A Minibinder on a Helical Face of CutA

A tyrosine ring lies among charged and polar side chains on a helical face of the divalent cation tolerance protein CutA, the target of this study. Every structure and every effect on binding described here is a model's computed estimate, plausible perhaps, but not a measurement.

Target, CutA: MSSPILVLTTFPDIDTAQRMSREMVQAKLAACVNIAAAGQSIYMWEGKIFQETEHIAIIKTTDKCYPELESYIKTQHPYELPEIISTPITNGSKDYLDWLMNDLTNELTTKTTS
Starting binder, a 70-residue minibinder: SKEREKAEKKMEALTRVAKRMLRNGFSEELVRERLLRAAEKQPEQFVELAENLEEILQYLVEEVREEQAQ

Modelled complex:
Amino acid sequence: MSSPILVLTTFPDIDTAQRMSREMVQAKLAACVNIAAAGQSIYMWEGKIFQETEHIAIIKTTDKCYPELESYIKTQHPYELPEIISTPITNGSKDYLDWLMNDLTNELTTKTTS
Amino acid sequence: SKEREKAEKKMEALTRVAKRMLRNGFSEELVRERLLRAAEKQPEQFVELAENLEEILQYLVEEVREEQAQ
């Protein structure tokens, strides 16, 4: 049984975010991707504060899709070490979560060898 | 070894991505580009892919065609 999750990543520009998100949805790696307007990422690295402009992407998918989603992002993302983190969706409206699971479950029920 | 086993698992995951793309209407040419990009970005993980890309792609295309014919 698959479980719904959110996966977060960031993109350096809107064109990359849109292209990769469109591909993730078309390939049934995600049911939906929300792309935020440009924001700021602030972090400490080697004792210095860095600030970058990025777009957060919120990816709605399942734990069963996660290995393939991670593979897609790692291999296609312009960053060498892209942010890819996930969290379970612990609660949500039943109709919405049923839609999310059904959309991706249909892909999982097509005869794919794993 | 653990390193060989990890590389095999990563290749299996990428293979499933490529098949998903083919099943969902991505052109063979676009899938080829995405496989090439993966091999270029992670050459140590995808050595077999880099050496045999066209053979692997044609195998996946045929596998998806057989799945969709049934």
């Amino acid at each position: 049984m698959s479980s719904p999750i959110l996966v977060l990543t960031t993109f350096p520009d809107i064109d990359t975010a849109q292209r990769m998100s469109r591909e993730m949805v078309q390939a049934k790696l995600a049911a939906c991707v929300n792309i935020a307007a440009a924001g700021q990422s602030i972090y400490m690295w080697e004792g210095k504060i860095f600030q970058e402009t990025e777009h957060i992407a919120i990816i709605k998918t399942t734990d069963k899709c996660y290995p393939e989603l991670e593979s897609y992002i790692k291999t296609q993302h312009p960053y060498e070490l892209p942010e890819i983190i996930s969290t379970p969706i612990t609660n949500g409206s039943k109709d919405y979560l049923d839609w999310l699971m059904n959309d991706l479950t249909n892909e999982l029920t097509t005869k794919t060898t794993s | 070894s653990k390193e060989r086993e990890k590389a095999e698992k990563k290749m299996e995951a990428l293979t499933r991505v490529a098949k998903r793309m083919l099943r969902n209407g991505f052109s063979e040419e676009l899938v080829r580009e995405r496989l090439l990009r993966a091999a270029e970005k992670q050459p140590e993980q995808f050595v077999e892919l880099a050496e045999n890309l066209e053979e692997i792609l044609q195998y996946l295309v045929e596998e998806v065609r057989e799945e969709q014919a049934q």

The tyrosine is Y72. Around it on the target lie acidic E23 and E68, basic R19, K28, K74 and K111, and the less polar A27 and L29. The binder met this surface with helix 1, helix 2 and the loops that follow them. Each design below altered the best one so far, the incumbent.

Design 1. The replacements were R20H and E63R. On helix 1, binder R20 lay against target L29 and its side chain hydrogen-bonded to the backbone of K28; E63, on helix 3, had no steady contact. The pair was predicted to be severely damaging, and the starting binder remained the incumbent. No confident placement on the target was modelled. Histidine is shorter than arginine and probably could not replace its reach, though E63R may have contributed.

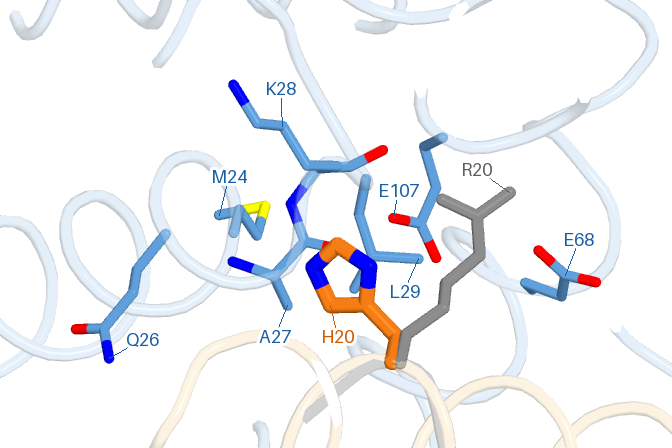
R20H, with the old side chain in gray, the new one in orange and target residues including K28, L29 and E68 in blue, laid onto the earlier design's pose. Each close-up shows one of several predicted models, with close polar atoms joined by dashes; a bond that most other predictions lack is treated as absent in the text.

Design 2. R16D, F26Y and Q42R were combined. R16 on helix 1 formed a salt bridge with target E68, F26 in the first loop rested on E23, Q26 and A27, and Q42 made slight contact with K74 and T75. Predicted affinity fell drastically, so the incumbent stood. The model again lost its confident pose. R16D would set a negative charge near E68, a likely source of repulsion, but the other replacements cannot be cleared.

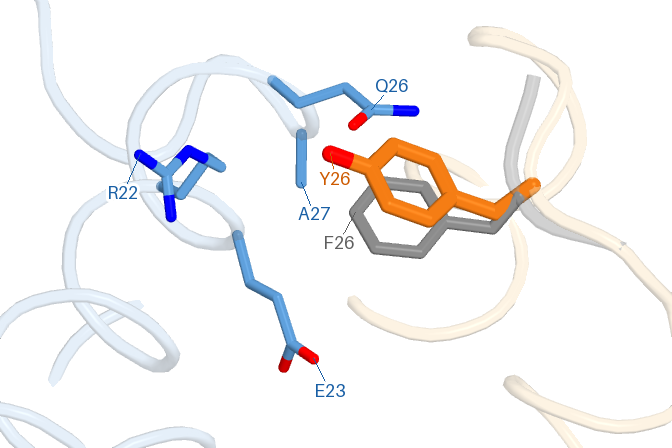
F26Y beside target residues E23, Q26 and A27, laid onto the earlier design's pose.

Design 3. Here K10R and R16K kept their positive charges, while A38R put a long, charged side chain in place of a small one. K10 lay near target K74, R16 paired with E68, and A38 on helix 2 sat against T75. This design was far inferior by the score and was dropped. No reliable interface remained to inspect. The added bulk at position 38 may have crowded T75, although the trio was never separated.

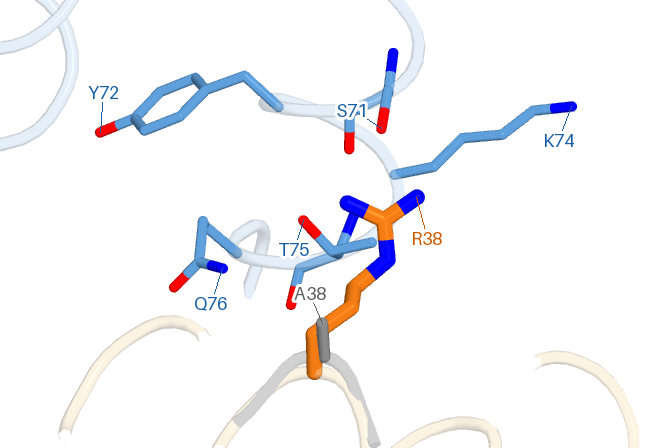
A38R near target residues Y72, K74, T75 and Q76, laid onto the earlier design's pose.

Design 4. T15S and L30F came next. T15 on helix 1 had no steady target contact, and L30 on helix 2 only grazed E23. Together they were predicted to be advantageous, and the design became the incumbent. F30 now lay against E23, M21 reached Y72, and N24 exchanged a backbone hydrogen bond to Q26 for a side-chain one to the backbone of A27. R37 lost its bond to the backbone of Q76. The larger phenylalanine probably helped by covering more surface; S15 still touched nothing steadily.

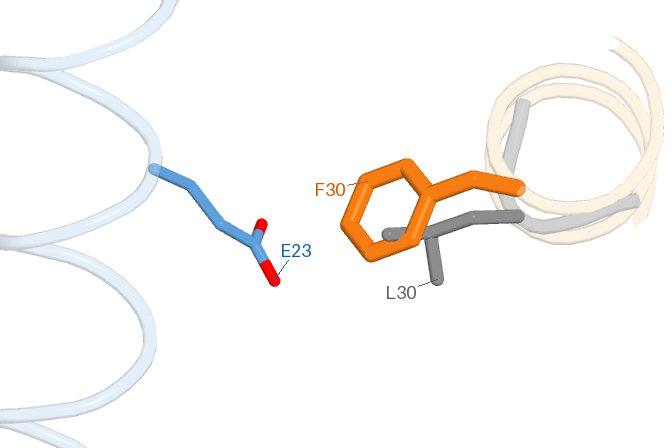
L30F and its target neighbour E23.

Design 5. R20A and K41D removed two long basic side chains. R20 now rested on A27 and L29, bonded to the backbone of K28 and formed a salt bridge with E68. K41, on helix 2, bonded through its side chain to the backbones of K74, H77 and Y79. The changes were expected to reduce affinity greatly, and the incumbent was kept. No confident pose survived. Neither short replacement could be expected to match the reach of the original, but their separate costs are unknown.

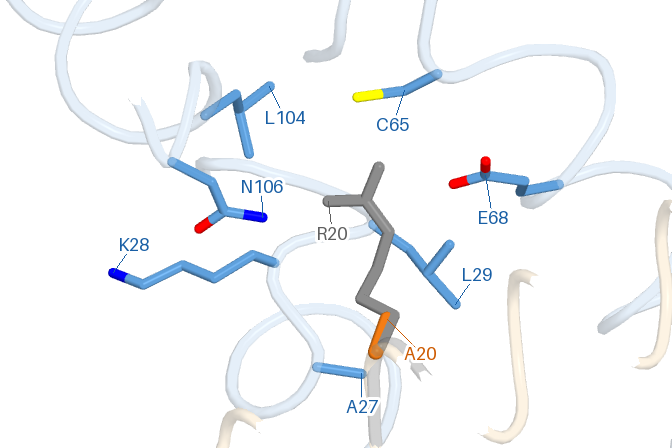
R20A among target residues A27, K28, L29 and E68, laid onto the earlier design's pose.

Design 6. F26L, F30A and L36R were tried together. F26 covered E23, Q26 and A27, F30 lay against E23, and L36 on helix 2 had no steady target contact. The combination was predicted to be heavily damaging, leaving the incumbent unchanged. The modelled placement was no longer confident. Two aromatic surfaces had been reduced, a plausible loss, yet L36R might also have disturbed the binder itself.

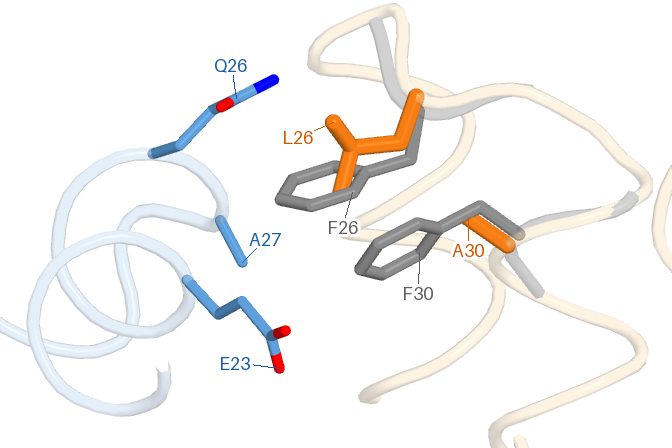
F26L and F30A beside target residues E23, Q26 and A27, laid onto the earlier design's pose.

Design 7. A13I and M21F both enlarged nonpolar side chains on helix 1. A13 made only light contact with P67, E68 and S71; M21 lay against Y72. Predicted affinity increased, and this design took over as the incumbent. I13 now rested on P67 and E68, while F21 spanned E23, A27, L29 and Y72. V17 lost its contact with Y72. Greater nonpolar surface probably explains the gain, without showing which replacement mattered more.

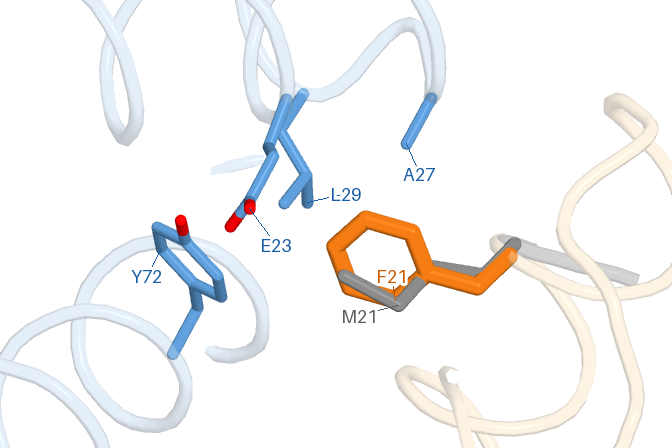
M21F among target residues E23, A27, L29 and Y72.

Design 8. E40R on helix 2 and Q68R on helix 3 changed positions without steady target contact. They were predicted to be tolerated, with essentially no change, and were not carried forward. Both arginines remained without steady contact. R20 gained a side-chain bond to the backbone of A27, but this brought no clear benefit.

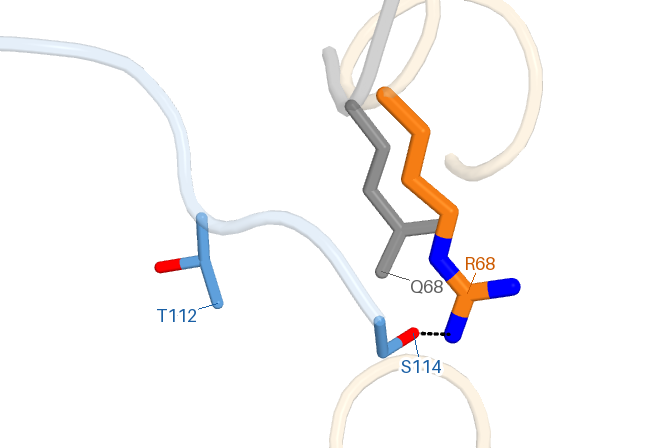
Q68R with target residues T112 and S114.

Design 9. R23A, Q42R and F46V were introduced at once. R23 on helix 1 just reached E107, Q42 lightly met K74 and T75, and F46, in the second loop, lay against T75. The design was much inferior by the score, and the incumbent held. A23 and V46 had no steady target contact, and R42 only skimmed K74 and E80. Valine's smaller surface may account for the lost contact at T75, but not necessarily for the whole decline.

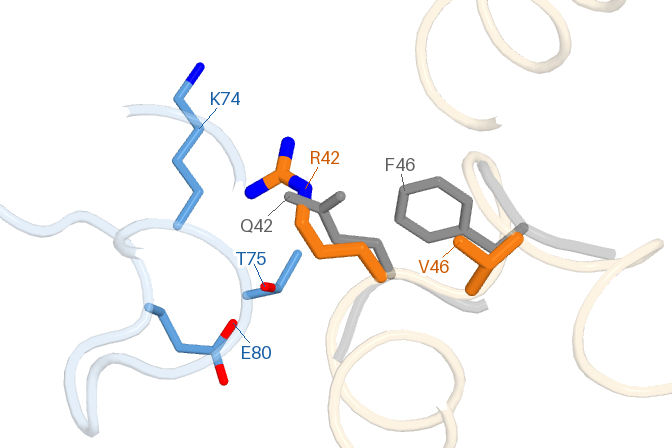
Q42R and F46V near target residues K74, T75 and E80.

Design 10. K10A, R34L and R37K reduced or rearranged positive charge. K10 lay near K74. R34 on helix 2 sat near R19 but also paired with E23 and rested on Q76, to which its backbone bonded. R37 lay near R19 and bonded to Q76. The trio was expected to enhance affinity and became the incumbent. A10 lost steady contact; L34 kept its backbone bond and its contact with Q76; K37 still touched Q76 near R19. Relief of repulsion is a reasonable explanation, even though the salt bridge to E23 was gone.

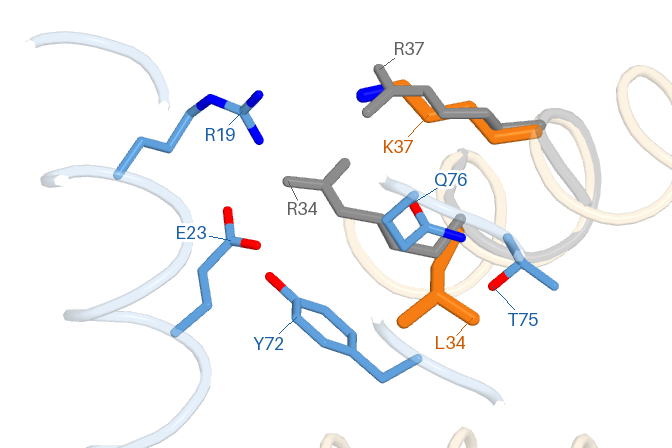
R34L and R37K beside target residues R19, E23, Y72 and Q76.

Design 11. R16L and F30T removed a charge and an aromatic ring. R16 paired with E68, and F30 lay against E23. Predicted affinity was nearly unchanged, so the incumbent was retained. L16 still rested on E68, T30 lost steady contact, and F21 no longer met L29. The contacts alone do not explain why these losses cost so little.

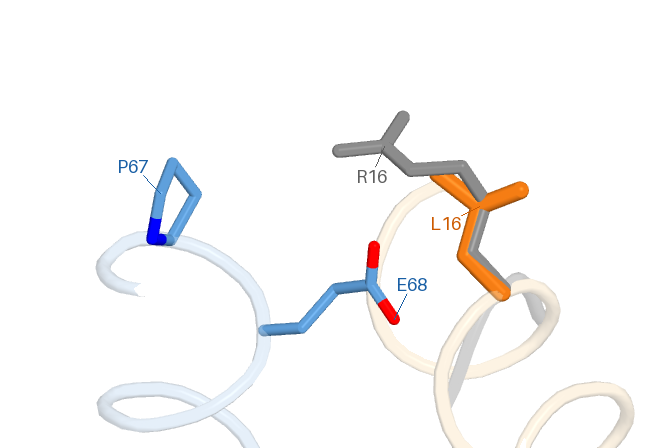
R16L beside target residues P67 and E68.

Design 12. R23Y and Q42H were paired. R23 lay near the like-charged K111, while Q42 made slight contact with K74 and T75. The result was predicted to be profoundly damaging, and the incumbent remained. No confident pose was obtained, so the cause stays open; removing R23's charge near K111 brought no visible relief.

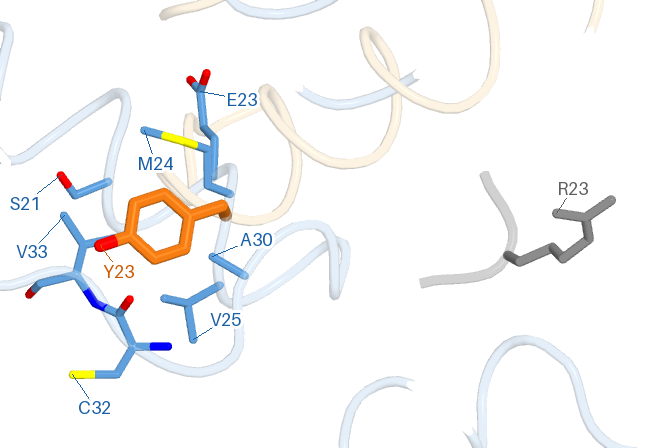
R23Y near target residues including E23, M24 and V25, laid onto the earlier design's pose.

Design 13. F21M and F26L replaced aromatic side chains. F21 covered E23, A27, L29 and Y72; F26 covered E23, Q26 and A27. The design was inferior by the score and was set aside. M21 kept A27 and Y72, L26 kept only Q26, and new contacts from N24 to K28 and L34 to Y72 did not compensate. Loss of aromatic surface is the likely reason.

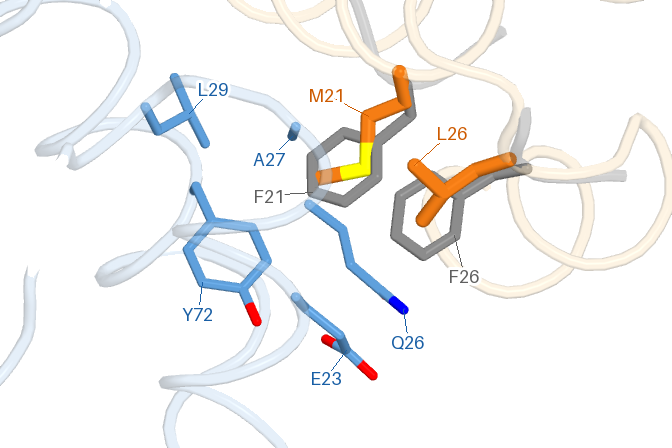
F21M and F26L among target residues E23, Q26, A27, L29 and Y72.

Design 14. R20L, L34Q and F46N were combined. R20 joined contacts with A27 and L29 to its K28 backbone bond and E68 salt bridge; L34 lay against Q76, and F46 against T75. Predicted affinity decreased, and the incumbent stayed. L20 kept only L29, Q34 preserved the contacts with Q76, and N46 lost T75. N24's backbone regained a bond to Q26. Leucine cannot supply arginine's charge, a probable part of the loss.

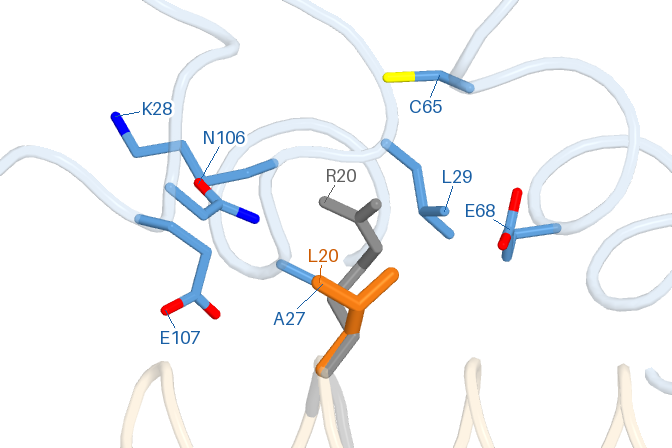
R20L among target residues A27, K28, L29 and E68.

Design 15. I13A and K37R reversed two side chains to those of the starting binder. I13 rested on P67 and E68; K37 lay near R19 and touched Q76. Together they were predicted to be very damaging, and the incumbent was kept. The confident pose disappeared. Alanine offers less nonpolar surface than isoleucine, but the size of the fall is not explained by contacts.

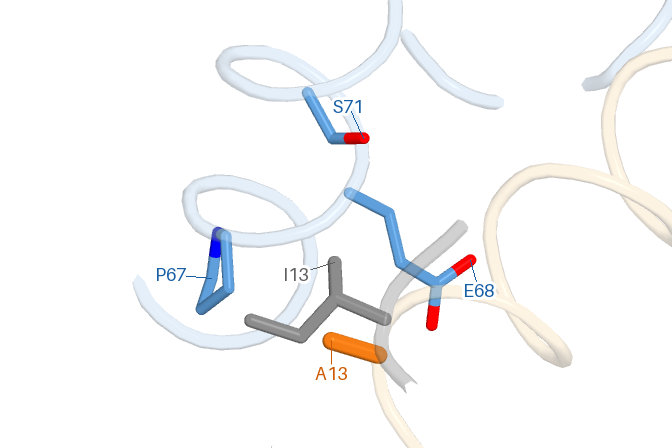
I13A near target residues P67, E68 and S71, laid onto the earlier design's pose.

Design 16. I13V, F21M and F30L trimmed nonpolar side chains. I13 met P67 and E68, F21 covered E23, A27, L29 and Y72, and F30 lay against E23. The design was expected to reduce affinity and was not adopted. V13 kept E68 but lost P67, M21 only brushed A27, and L30 had no steady contact. V17 and L34 reached Y72, and N24's backbone bonded to Q26, without making up the deficit. Reduced nonpolar surface is the likely common thread.

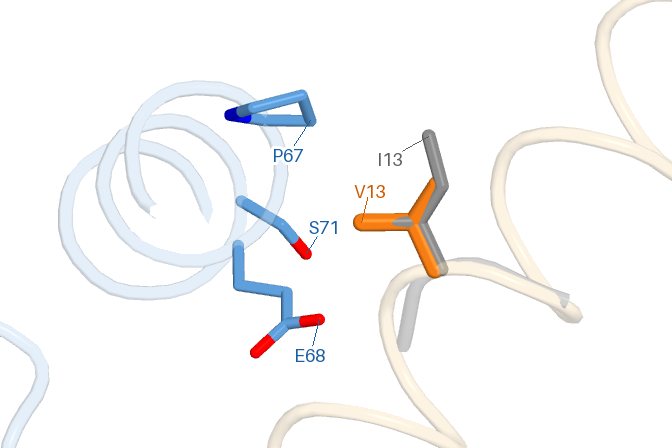
I13V beside target residues P67, E68 and S71.

The best design overall was the tenth, carrying K10A, A13I, T15S, M21F, L30F, R34L and R37K. It was predicted to be far superior to the starting binder, with a confident modelled interface.

Final binder: SKEREKAEKAMEILSRVAKRFLRNGFSEEFVRELLLKAAEKQPEQFVELAENLEEILQYLVEEVREEQAQ

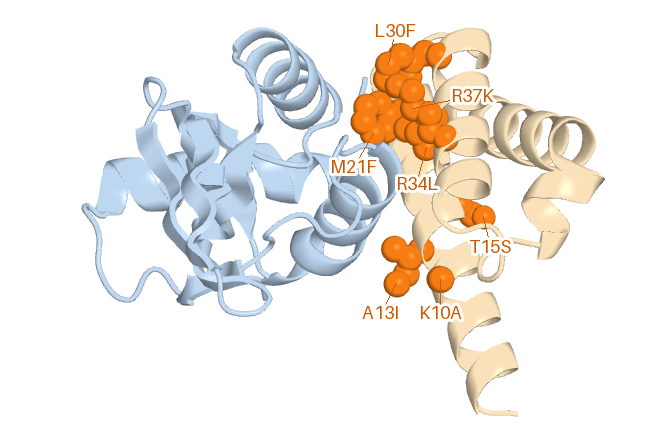
The whole final complex, with the target in pale blue, the binder in pale orange and the side chains that differ from the start as orange spheres.

What this target wants from a binder, as far as the predictions show, is nonpolar surface framed by well-placed basic side chains. They favor phenylalanine at binder position 21, over target A27, L29 and Y72, and at 26, over E23, Q26 and A27. Isoleucine at 13 suits P67 and E68; alanine and valine there appeared only in weaker combinations. Phenylalanine at 46 is favored beside T75, since valine and asparagine both lost that contact.

Arginine at 20 is the preferred link to E68 and the backbone of K28, and lysine at 41 the preferred reach to the backbones of K74, H77 and Y79. A small residue at 38 seems prudent beside T75. Leucine at 34 and lysine at 37 accompanied a gain near R19 and Q76, as did alanine at 10, away from K74. Position 30 is less certain: phenylalanine accompanied a gain, but threonine was tolerated alongside R16L. That same pair suggests the charge at 16 is not essential, while an acid facing E68 looks risky.

The predictions advise against trimming the aromatic side chains, shortening R20 or K41, or adding positive charge near R19 and K74 without a compensating partner. Arginine at 23 is best left alone, for reasons the contacts do not reveal. Because most replacements were tested in combination, these preferences are guides to the next design rather than separate verdicts on each residue.